# Minibinder variants against a single-stranded DNA-binding protein

The target is the single-stranded DNA-binding protein from Betaproteobacteria.

Target sequence: MPSLNRVQLLGHLGRDPELRYTADGAAVATISIATSRSWKDKDGERHEDTEWTRAVLFGRLAEVAGDYLRKGKQCFIEGHLRTRKWQDKETGQDRYTTEVVAENLILLGSRADSGDHEAAAPQAPAGGVAELDDDIPF

Starting binder sequence: GSVSAYYSEDGDSAIMTSQKGNIVNYLIVNALKDKKFRIIIIFKYKNKATLKENITVSFKKLEKDLKKVNKKYKLGLEKEIKEYLKIAKKEYEQ

The two are predicted to dock like this:
Amino acid sequence: MPSLNRVQLLGHLGRDPELRYTADGAAVATISIATSRSWKDKDGERHEDTEWTRAVLFGRLAEVAGDYLRKGKQCFIEGHLRTRKWQDKETGQDRYTTEVVAENLILLGSRADSGDHEAAAPQAPAGGVAELDDDIPF
Amino acid sequence: GSVSAYYSEDGDSAIMTSQKGNIVNYLIVNALKDKKFRIIIIFKYKNKATLKENITVSFKKLEKDLKKVNKKYKLGLEKEIKEYLKIAKKEYEQ
């Protein structure tokens, strides 16, 4: 049965990643990515809408996110949507969270190229198994 | 190979994809302030992705530089770039 669930995001972080580890030692990182669109209405006025998307990264990808992403950094995320159910302990009500499970992460640096005082992090492929280029370790 | 493309209505974003076997190339264009545009090339082999280009160009140079990266990386996205440029020119020319 064919299906497709694919999301691509190019945006910047609104806050530092939340990095944690499971009992088995597996890394999990959560990031919030801002993406914006703009348009002009009939009166020529420009409008802007910003969408905040929760992305979750696992394992090596989570460690890369925790090590190299910070508030204001731009990245490209490719993954799939996942909705998980959880129960609010205070109210007992079911809650649903839709998030992007990251399969690829590309670090793009800060929003402003000039004046960036943070050292550029090495590119780290997401979910990859082998290096494509012997001259550039990931 | 296969090709796909998405263009935002405002010309602010585009992602154009070229796939040949296990090789996938993403050509991404993102509008910035002051009529500048970021051109991003991501190369993916099997499931490993690598950043190949991340440049910022002016609107005046956008067509030239898109054609240049298309040729440099043999993306085969001439039609898709032409379609995107129609949208970007409508929104950003002037």

All structures and binding effects described here are computed, and none is measured.

## Step 1: Arg38→Tyr

Binder Arg38, on strand 4, hydrogen-bonds to target Gln74. Bottom line on Arg38→Tyr: poorer predicted binding, so the starting design remains the parent sequence. The variant cannot be placed reliably on the target. A rigid ring probably cannot bring a polar group to Gln74 as the flexible arginine does.

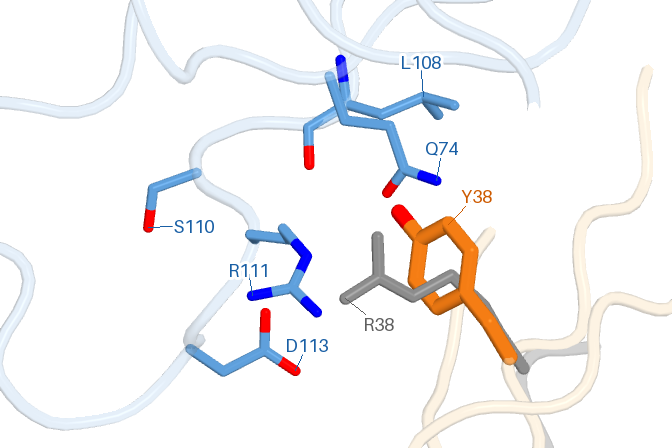
Arg38→Tyr, with the old side chain in gray, the new one in orange, and target residues including Gln74 and Leu108 in blue. Only one of the repeated predictions is pictured each time, with dashes for its possible hydrogen bonds; the description keeps to bonds found in a majority of the models.

## Step 2: Lys44→Tyr

Binder Lys44, also on strand 4, forms a salt bridge with target Glu78. Honestly, the Lys44→Tyr mutant looks like a step backward in the prediction, and it is dropped. Its position on the target is uncertain. Tyrosine has no positive charge, so the likely cost is the salt bridge.

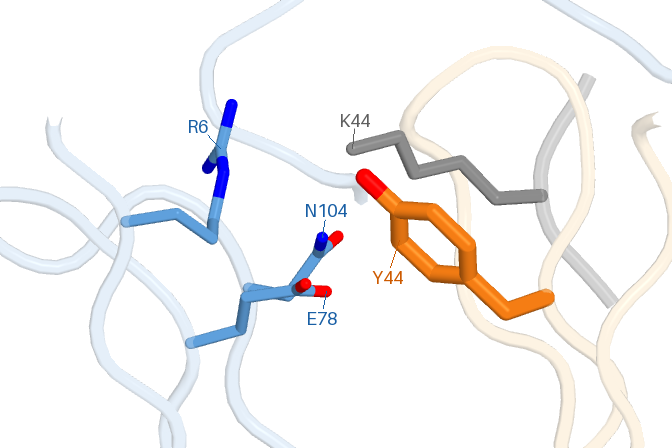
Lys44→Tyr, shown with target Arg6, Glu78 and Asn104.

## Step 3: Asn47→Gly

Asn47 lies in the binder loop between strands 4 and 5, where it grazes target Asn104 and Ala126. Binding-wise, the Asn47→Gly variant is predicted to be improved, and it becomes the parent sequence. The binder shifts, and Gly47 makes a backbone hydrogen bond to target Asn104. Glycine allows backbone angles that other residues resist, which may let the loop approach the target's strand.

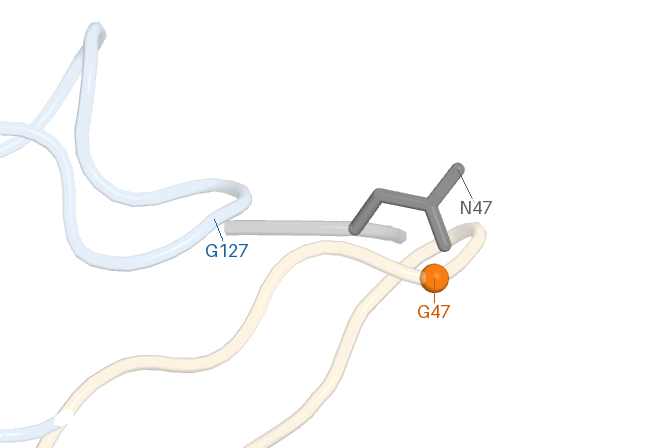
Asn47→Gly, shown with target Gly127.

## Step 4: Asp12→Ala

Binder loop residue Asp12 hydrogen-bonds to target Ser38 in the starting design, though it only brushes that residue in the parent sequence. Bottom line on Asp12→Ala: much poorer computed binding, and the swap is discarded. No dependable complex emerges. So light a contact hardly explains the size of the loss, but the carboxylate may matter as a polar partner for Ser38.

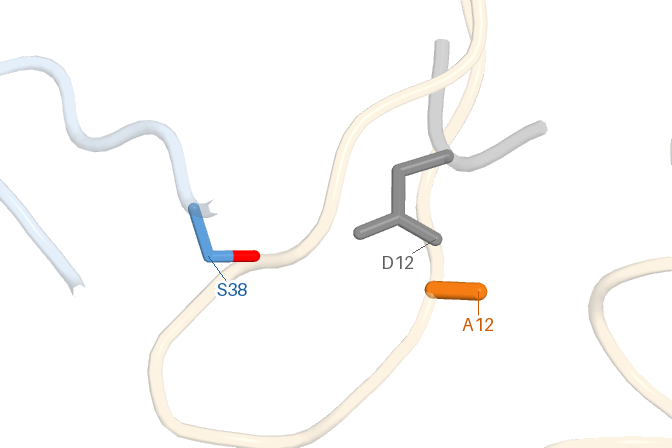
Asp12→Ala, shown with target Ser38.

## Step 5: Lys44→Gly

In the parent sequence, binder Lys44 still pairs with target Glu78. Honestly, the modelled Lys44→Gly mutant looks like a large step backward and is not kept. It has no clear docking position. As with tyrosine, the missing charge is the probable cause, and glycine may also loosen the strand.

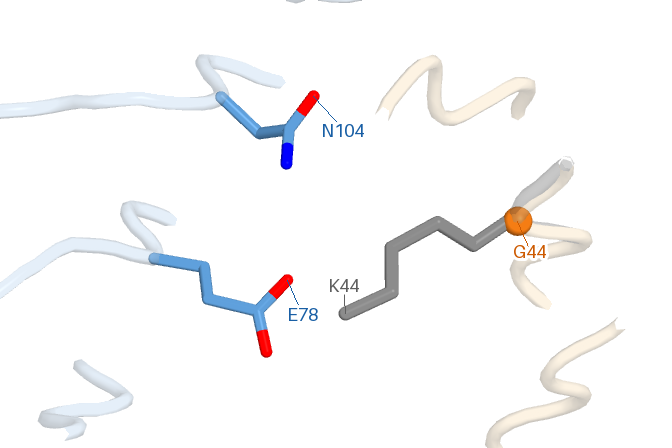
Lys44→Gly, shown with target Glu78 and Asn104.

## Step 6: Thr50→Gln

Binder Thr50, on strand 5, rests against Leu132 near the target's C-terminus. Binding-wise, the Thr50→Gln variant is predicted to be impaired, so threonine stays. The binder moves, Gln50 only skims target Ile106, and binder Lys44 ends up close to target Arg6. Lost packing and repulsion between those two positive charges could both contribute.

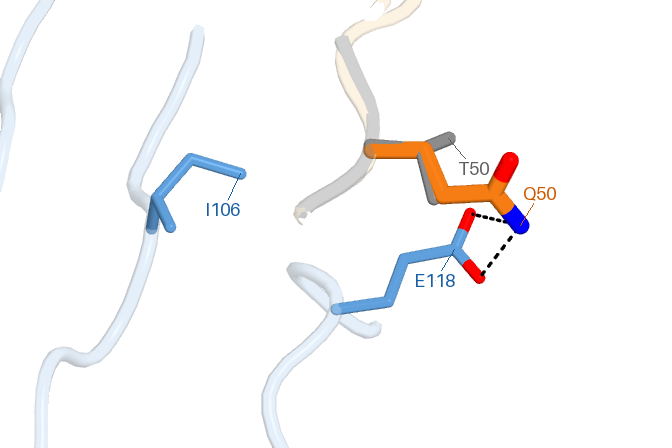
Thr50→Gln, shown with target Ile106 and Glu118.

## Step 7: Ile42→Met

Binder Ile42, on strand 4, sits against target Phe76. Bottom line on Ile42→Met: far poorer predicted binding, and the parent sequence stands. The new contacts cannot be read with confidence. Both residues are hydrophobic, so shape is the likely issue: branched isoleucine favors a strand and offers the ring a compact surface, while methionine is longer and floppier.

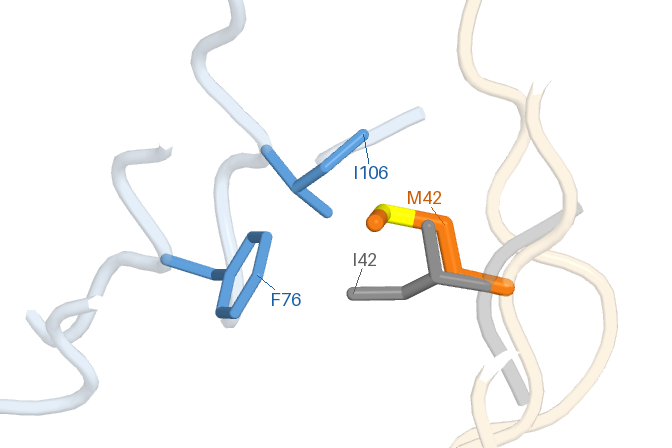
Ile42→Met, shown with target Phe76 and Ile106.

## Step 8: Ala49→Thr

Binder Ala49, on strand 5, nestles against target Asn104 and makes a backbone hydrogen bond to it. Honestly, the Ala49→Thr mutant looks like a major setback in the calculation and is set aside. It finds no convincing fit. The bulkier side chain may hold the chains too far apart for that bond.

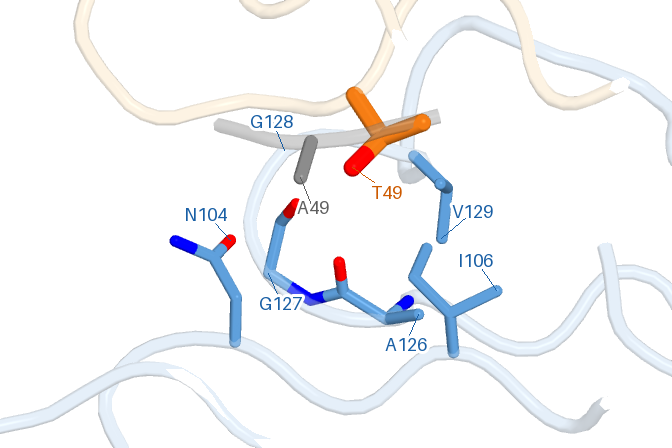
Ala49→Thr, shown with target residues including Asn104, Ile106 and Ala126.

## Step 9: Arg38→Leu

Binder Arg38 retains its hydrogen bond to target Gln74 in the parent sequence. Binding-wise, the Arg38→Leu variant is computed to be severely impaired, and it goes no further. Its bound arrangement is unresolved. Leucine's side chain cannot hydrogen-bond, which suggests that hydrophobic bulk is no substitute for a polar contact here.

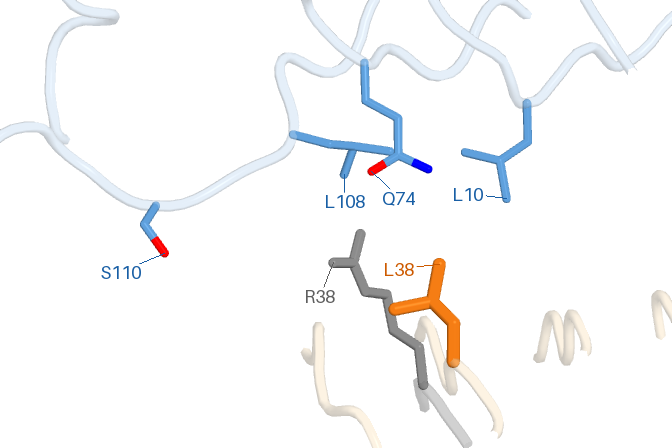
Arg38→Leu, shown with target Leu10, Gln74, Leu108 and Ser110.

## Step 10: Asn54→Ser

Binder Asn54, on strand 5, makes only glancing contact with target Leu108. Bottom line on Asn54→Ser: much poorer modelled binding, so asparagine is retained. No trustworthy placement results, and the old contact does little to explain why. Serine may be too short to reach the target backbone nearby.

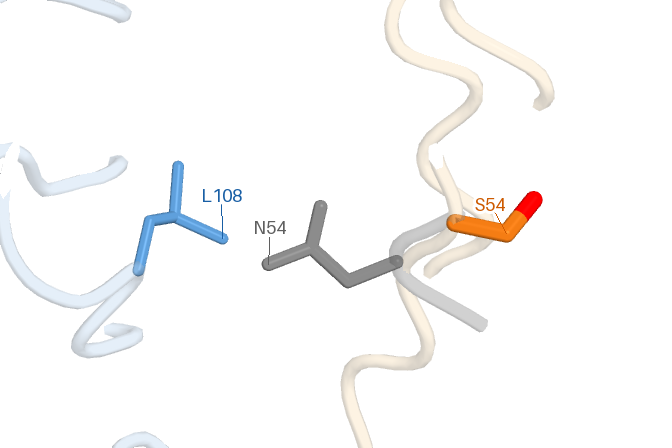
Asn54→Ser, shown with target Leu108.

## Step 11: Ile15→Phe

Binder Ile15, on strand 2, just reaches target Gln8. Honestly, the Ile15→Phe mutant looks like an improvement in predicted binding, and the parent sequence now carries Ile15→Phe + Asn47→Gly. Phe15 packs against Gln8, so the larger ring probably fills space that isoleucine leaves open. The binder also resettles: its Asp12 regains a hydrogen bond to target Ser38, while its Tyr26 loses one to target Gln8.

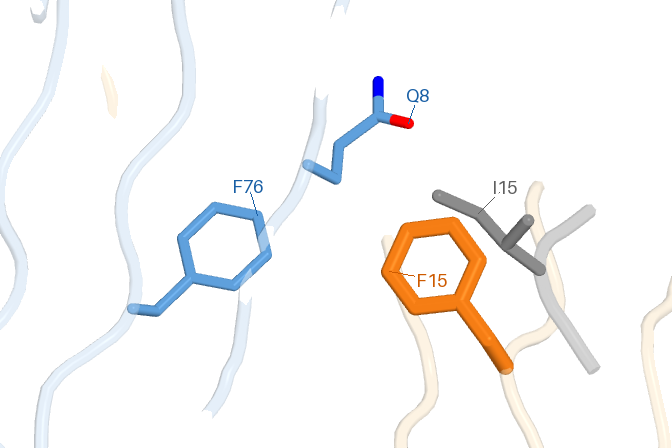
Ile15→Phe, shown with target Gln8 and Phe76.

## Step 12: Asp12→Glu

Binder Asp12 now has both a hydrogen bond to target Ser38 and a salt bridge with target Arg46. Binding-wise, the Asp12→Glu variant is essentially unchanged in the prediction and is not adopted. Glu12 keeps both contacts as the binder shifts. Taken with the alanine result, this suggests that the carboxylate matters more than the length of the side chain.

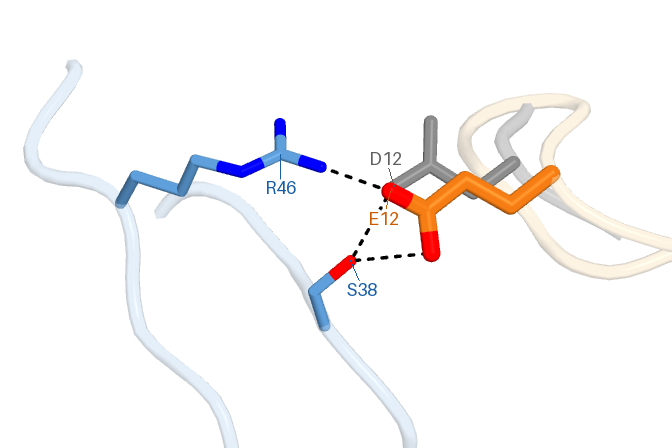
Asp12→Glu, shown with target Ser38 and Arg46.

## Step 13: Glu9→Asp

Binder Glu9 sits in a loop and has no consistent contact with the target. Bottom line on Glu9→Asp: predicted binding is about the same, and glutamate stays. The binder's position changes, but Asp9 finds no steady partner either. Shortening a side chain that makes no contact, while keeping its charge, probably disturbs little.

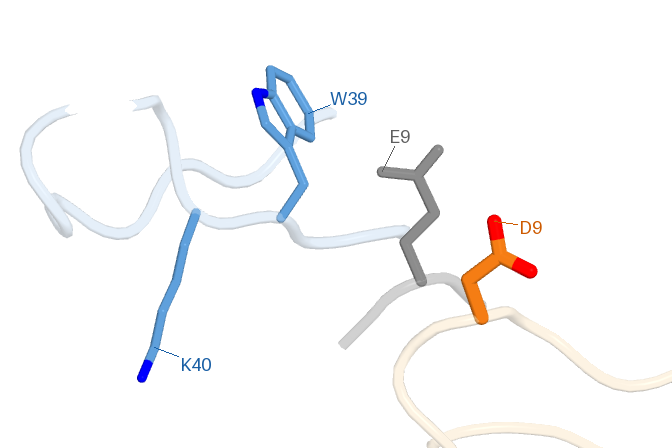
Glu9→Asp, shown with target Trp39 and Lys40.

## Step 14: Ile28→Arg

Binder Ile28, on strand 3, lies against target Leu10 and Phe76. Honestly, the computed Ile28→Arg mutant looks like a big step backward, and it is dropped. No well-defined complex is predicted. Arginine would bring a long, charged side chain onto a hydrophobic patch, likely with nothing to repay the cost of shedding its water.

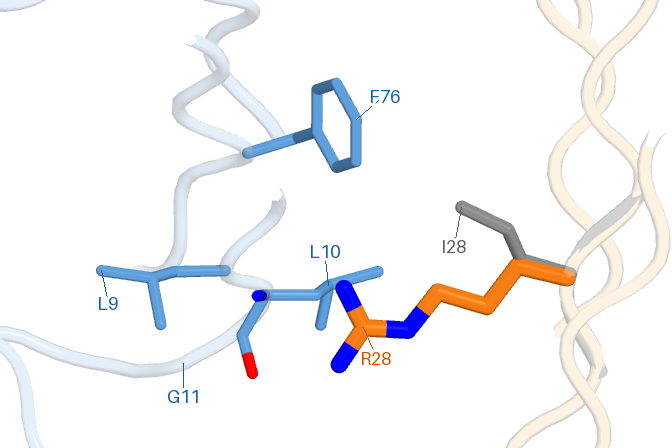
Ile28→Arg, shown with target Leu9, Leu10, Gly11 and Phe76.

## Step 15: Phe43→Glu

Binder Phe43, on strand 4, packs with Ile136 and Phe138 at the end of the target's tail. Binding-wise, the Phe43→Glu variant is predicted to be badly impaired, leaving the parent sequence as it is. Where it would sit is unclear. Glutamate probably removes a hydrophobic resting place for the tail and may repel the tail's acidic residues.

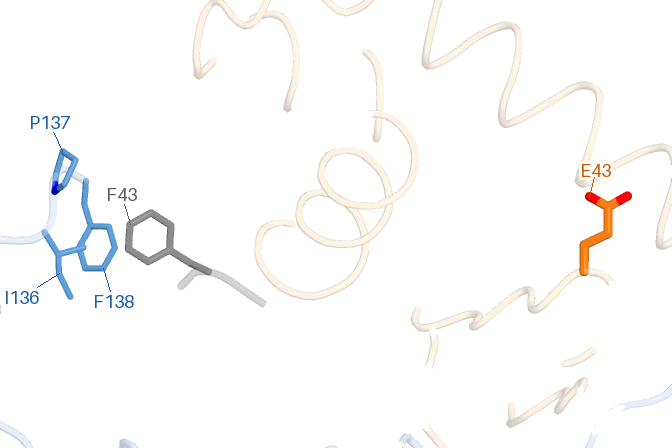
Phe43→Glu, shown with target Ile136, Pro137 and Phe138.

## Step 16: Glu9→Phe

Binder Glu9 still has no regular partner on the target. Bottom line on Glu9→Phe: far poorer binding is expected, and the swap is left out. The variant does not dock convincingly, and the contacts give no explanation. Since aspartate is tolerated, this loop may need a negative charge or may be unable to accommodate a large ring.

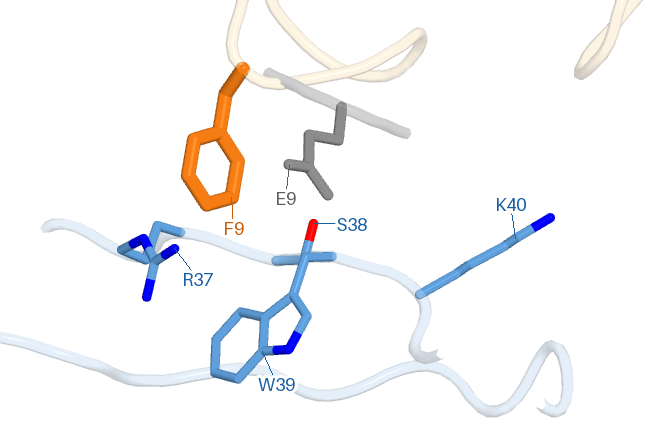
Glu9→Phe, shown with target Arg37, Ser38, Trp39 and Lys40.

## Step 17: Gly47→Ala

Binder Gly47 makes the loop's backbone hydrogen bond to target Asn104. Honestly, the Gly47→Ala mutant looks like a steep decline in modelled binding, so glycine remains. No reliable contacts can be assigned. Glycine outranks both asparagine and alanine here, which points to a turn that suits its backbone freedom or leaves little room for a side chain.

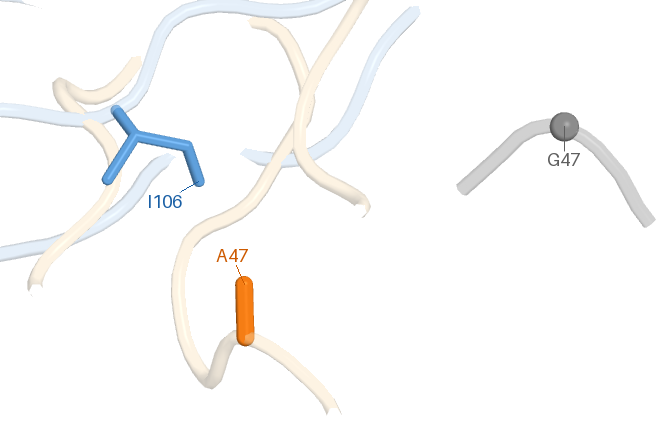
Gly47→Ala, shown with target Ile106.

## Step 18: Arg38→Gln

Binder Arg38 continues to hydrogen-bond to target Gln74. Binding-wise, the Arg38→Gln variant is predicted to be improved, and the swap joins the parent sequence. Gln38 keeps the bond to Gln74 as the binder adjusts its position. Alongside the tyrosine and leucine results, this suggests that the site needs a flexible polar side chain but no positive charge. The shared bond does not explain why glutamine beats arginine.

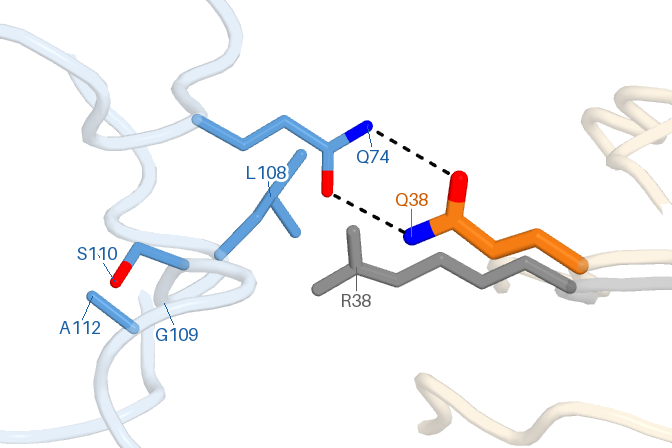
Arg38→Gln, shown with target residues including Gln74, Leu108 and Ser110.

## Step 19: Asn54→Asp

Binder Asn54 now hydrogen-bonds to the backbone of target Leu108. Bottom line on Asn54→Asp: computed binding is largely unaffected, and the swap is not carried forward. The binder shifts, Asp54 bonds to the backbone of target Gly109 instead, and binder Tyr45 loses its packing with target Ile136. Aspartate matches asparagine in size, so it may preserve a reach that serine lacks.

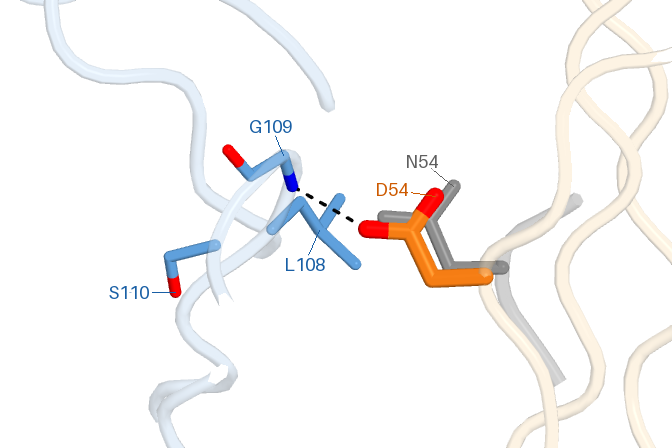
Asn54→Asp, shown with target Leu108, Gly109 and Ser110.

## Final design

The best design carries Ile15→Phe + Arg38→Gln + Asn47→Gly. Its predicted binding is far better than that of the starting design, and its interface is modelled with confidence.

Final binder sequence: GSVSAYYSEDGDSAFMTSQKGNIVNYLIVNALKDKKFQIIIIFKYKGKATLKENITVSFKKLEKDLKKVNKKYKLGLEKEIKEYLKIAKKEYEQ

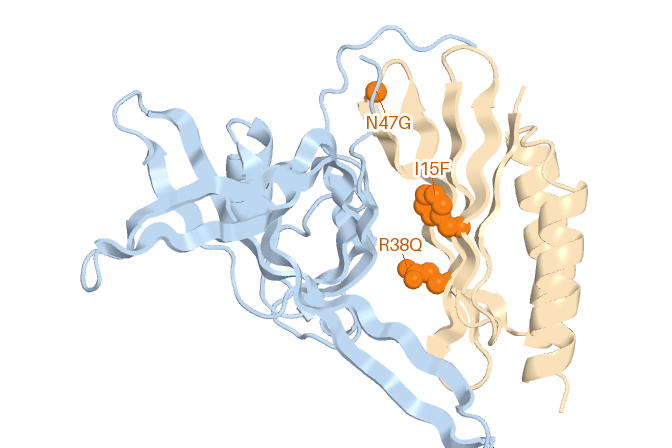
The whole final complex, with the target in pale blue, the binder in pale orange, and side chains that differ from the start as orange spheres.

## What this target wants from a binder

The predictions favor a hydrophobic sheet face laid over the target's strands. Binder Ile28 and Ile42 together cover target Leu10 and Phe76, and isoleucine does much better than the alternative tried at each. Binder Phe15 adds an aromatic ring against target Gln8, while binder Phe43 supports Ile136 in the target's tail. Binder Tyr26, Ile40, Tyr45 and Leu51 also pack at the interface, though no swap tests them.

Around that face, the predictions favor specific polar partners: a positive charge at binder position 44 for target Glu78, glutamine at 38 for target Gln74, and a carboxylate at 12 for target Ser38. Binder position 54 takes asparagine or aspartate to reach the target backbone. Small residues do best at binder positions 47 and 49, where glycine and alanine, respectively, make backbone hydrogen bonds to target Asn104.

On the binder, the predictions argue against putting charge at 28 or 43, removing it at 12 or 44, and placing leucine or tyrosine at 38. They also disfavor extra bulk at 47 or 49, longer flexible side chains at 42 or 50, serine at 54, and phenylalanine at 9, even though that position makes no steady contact.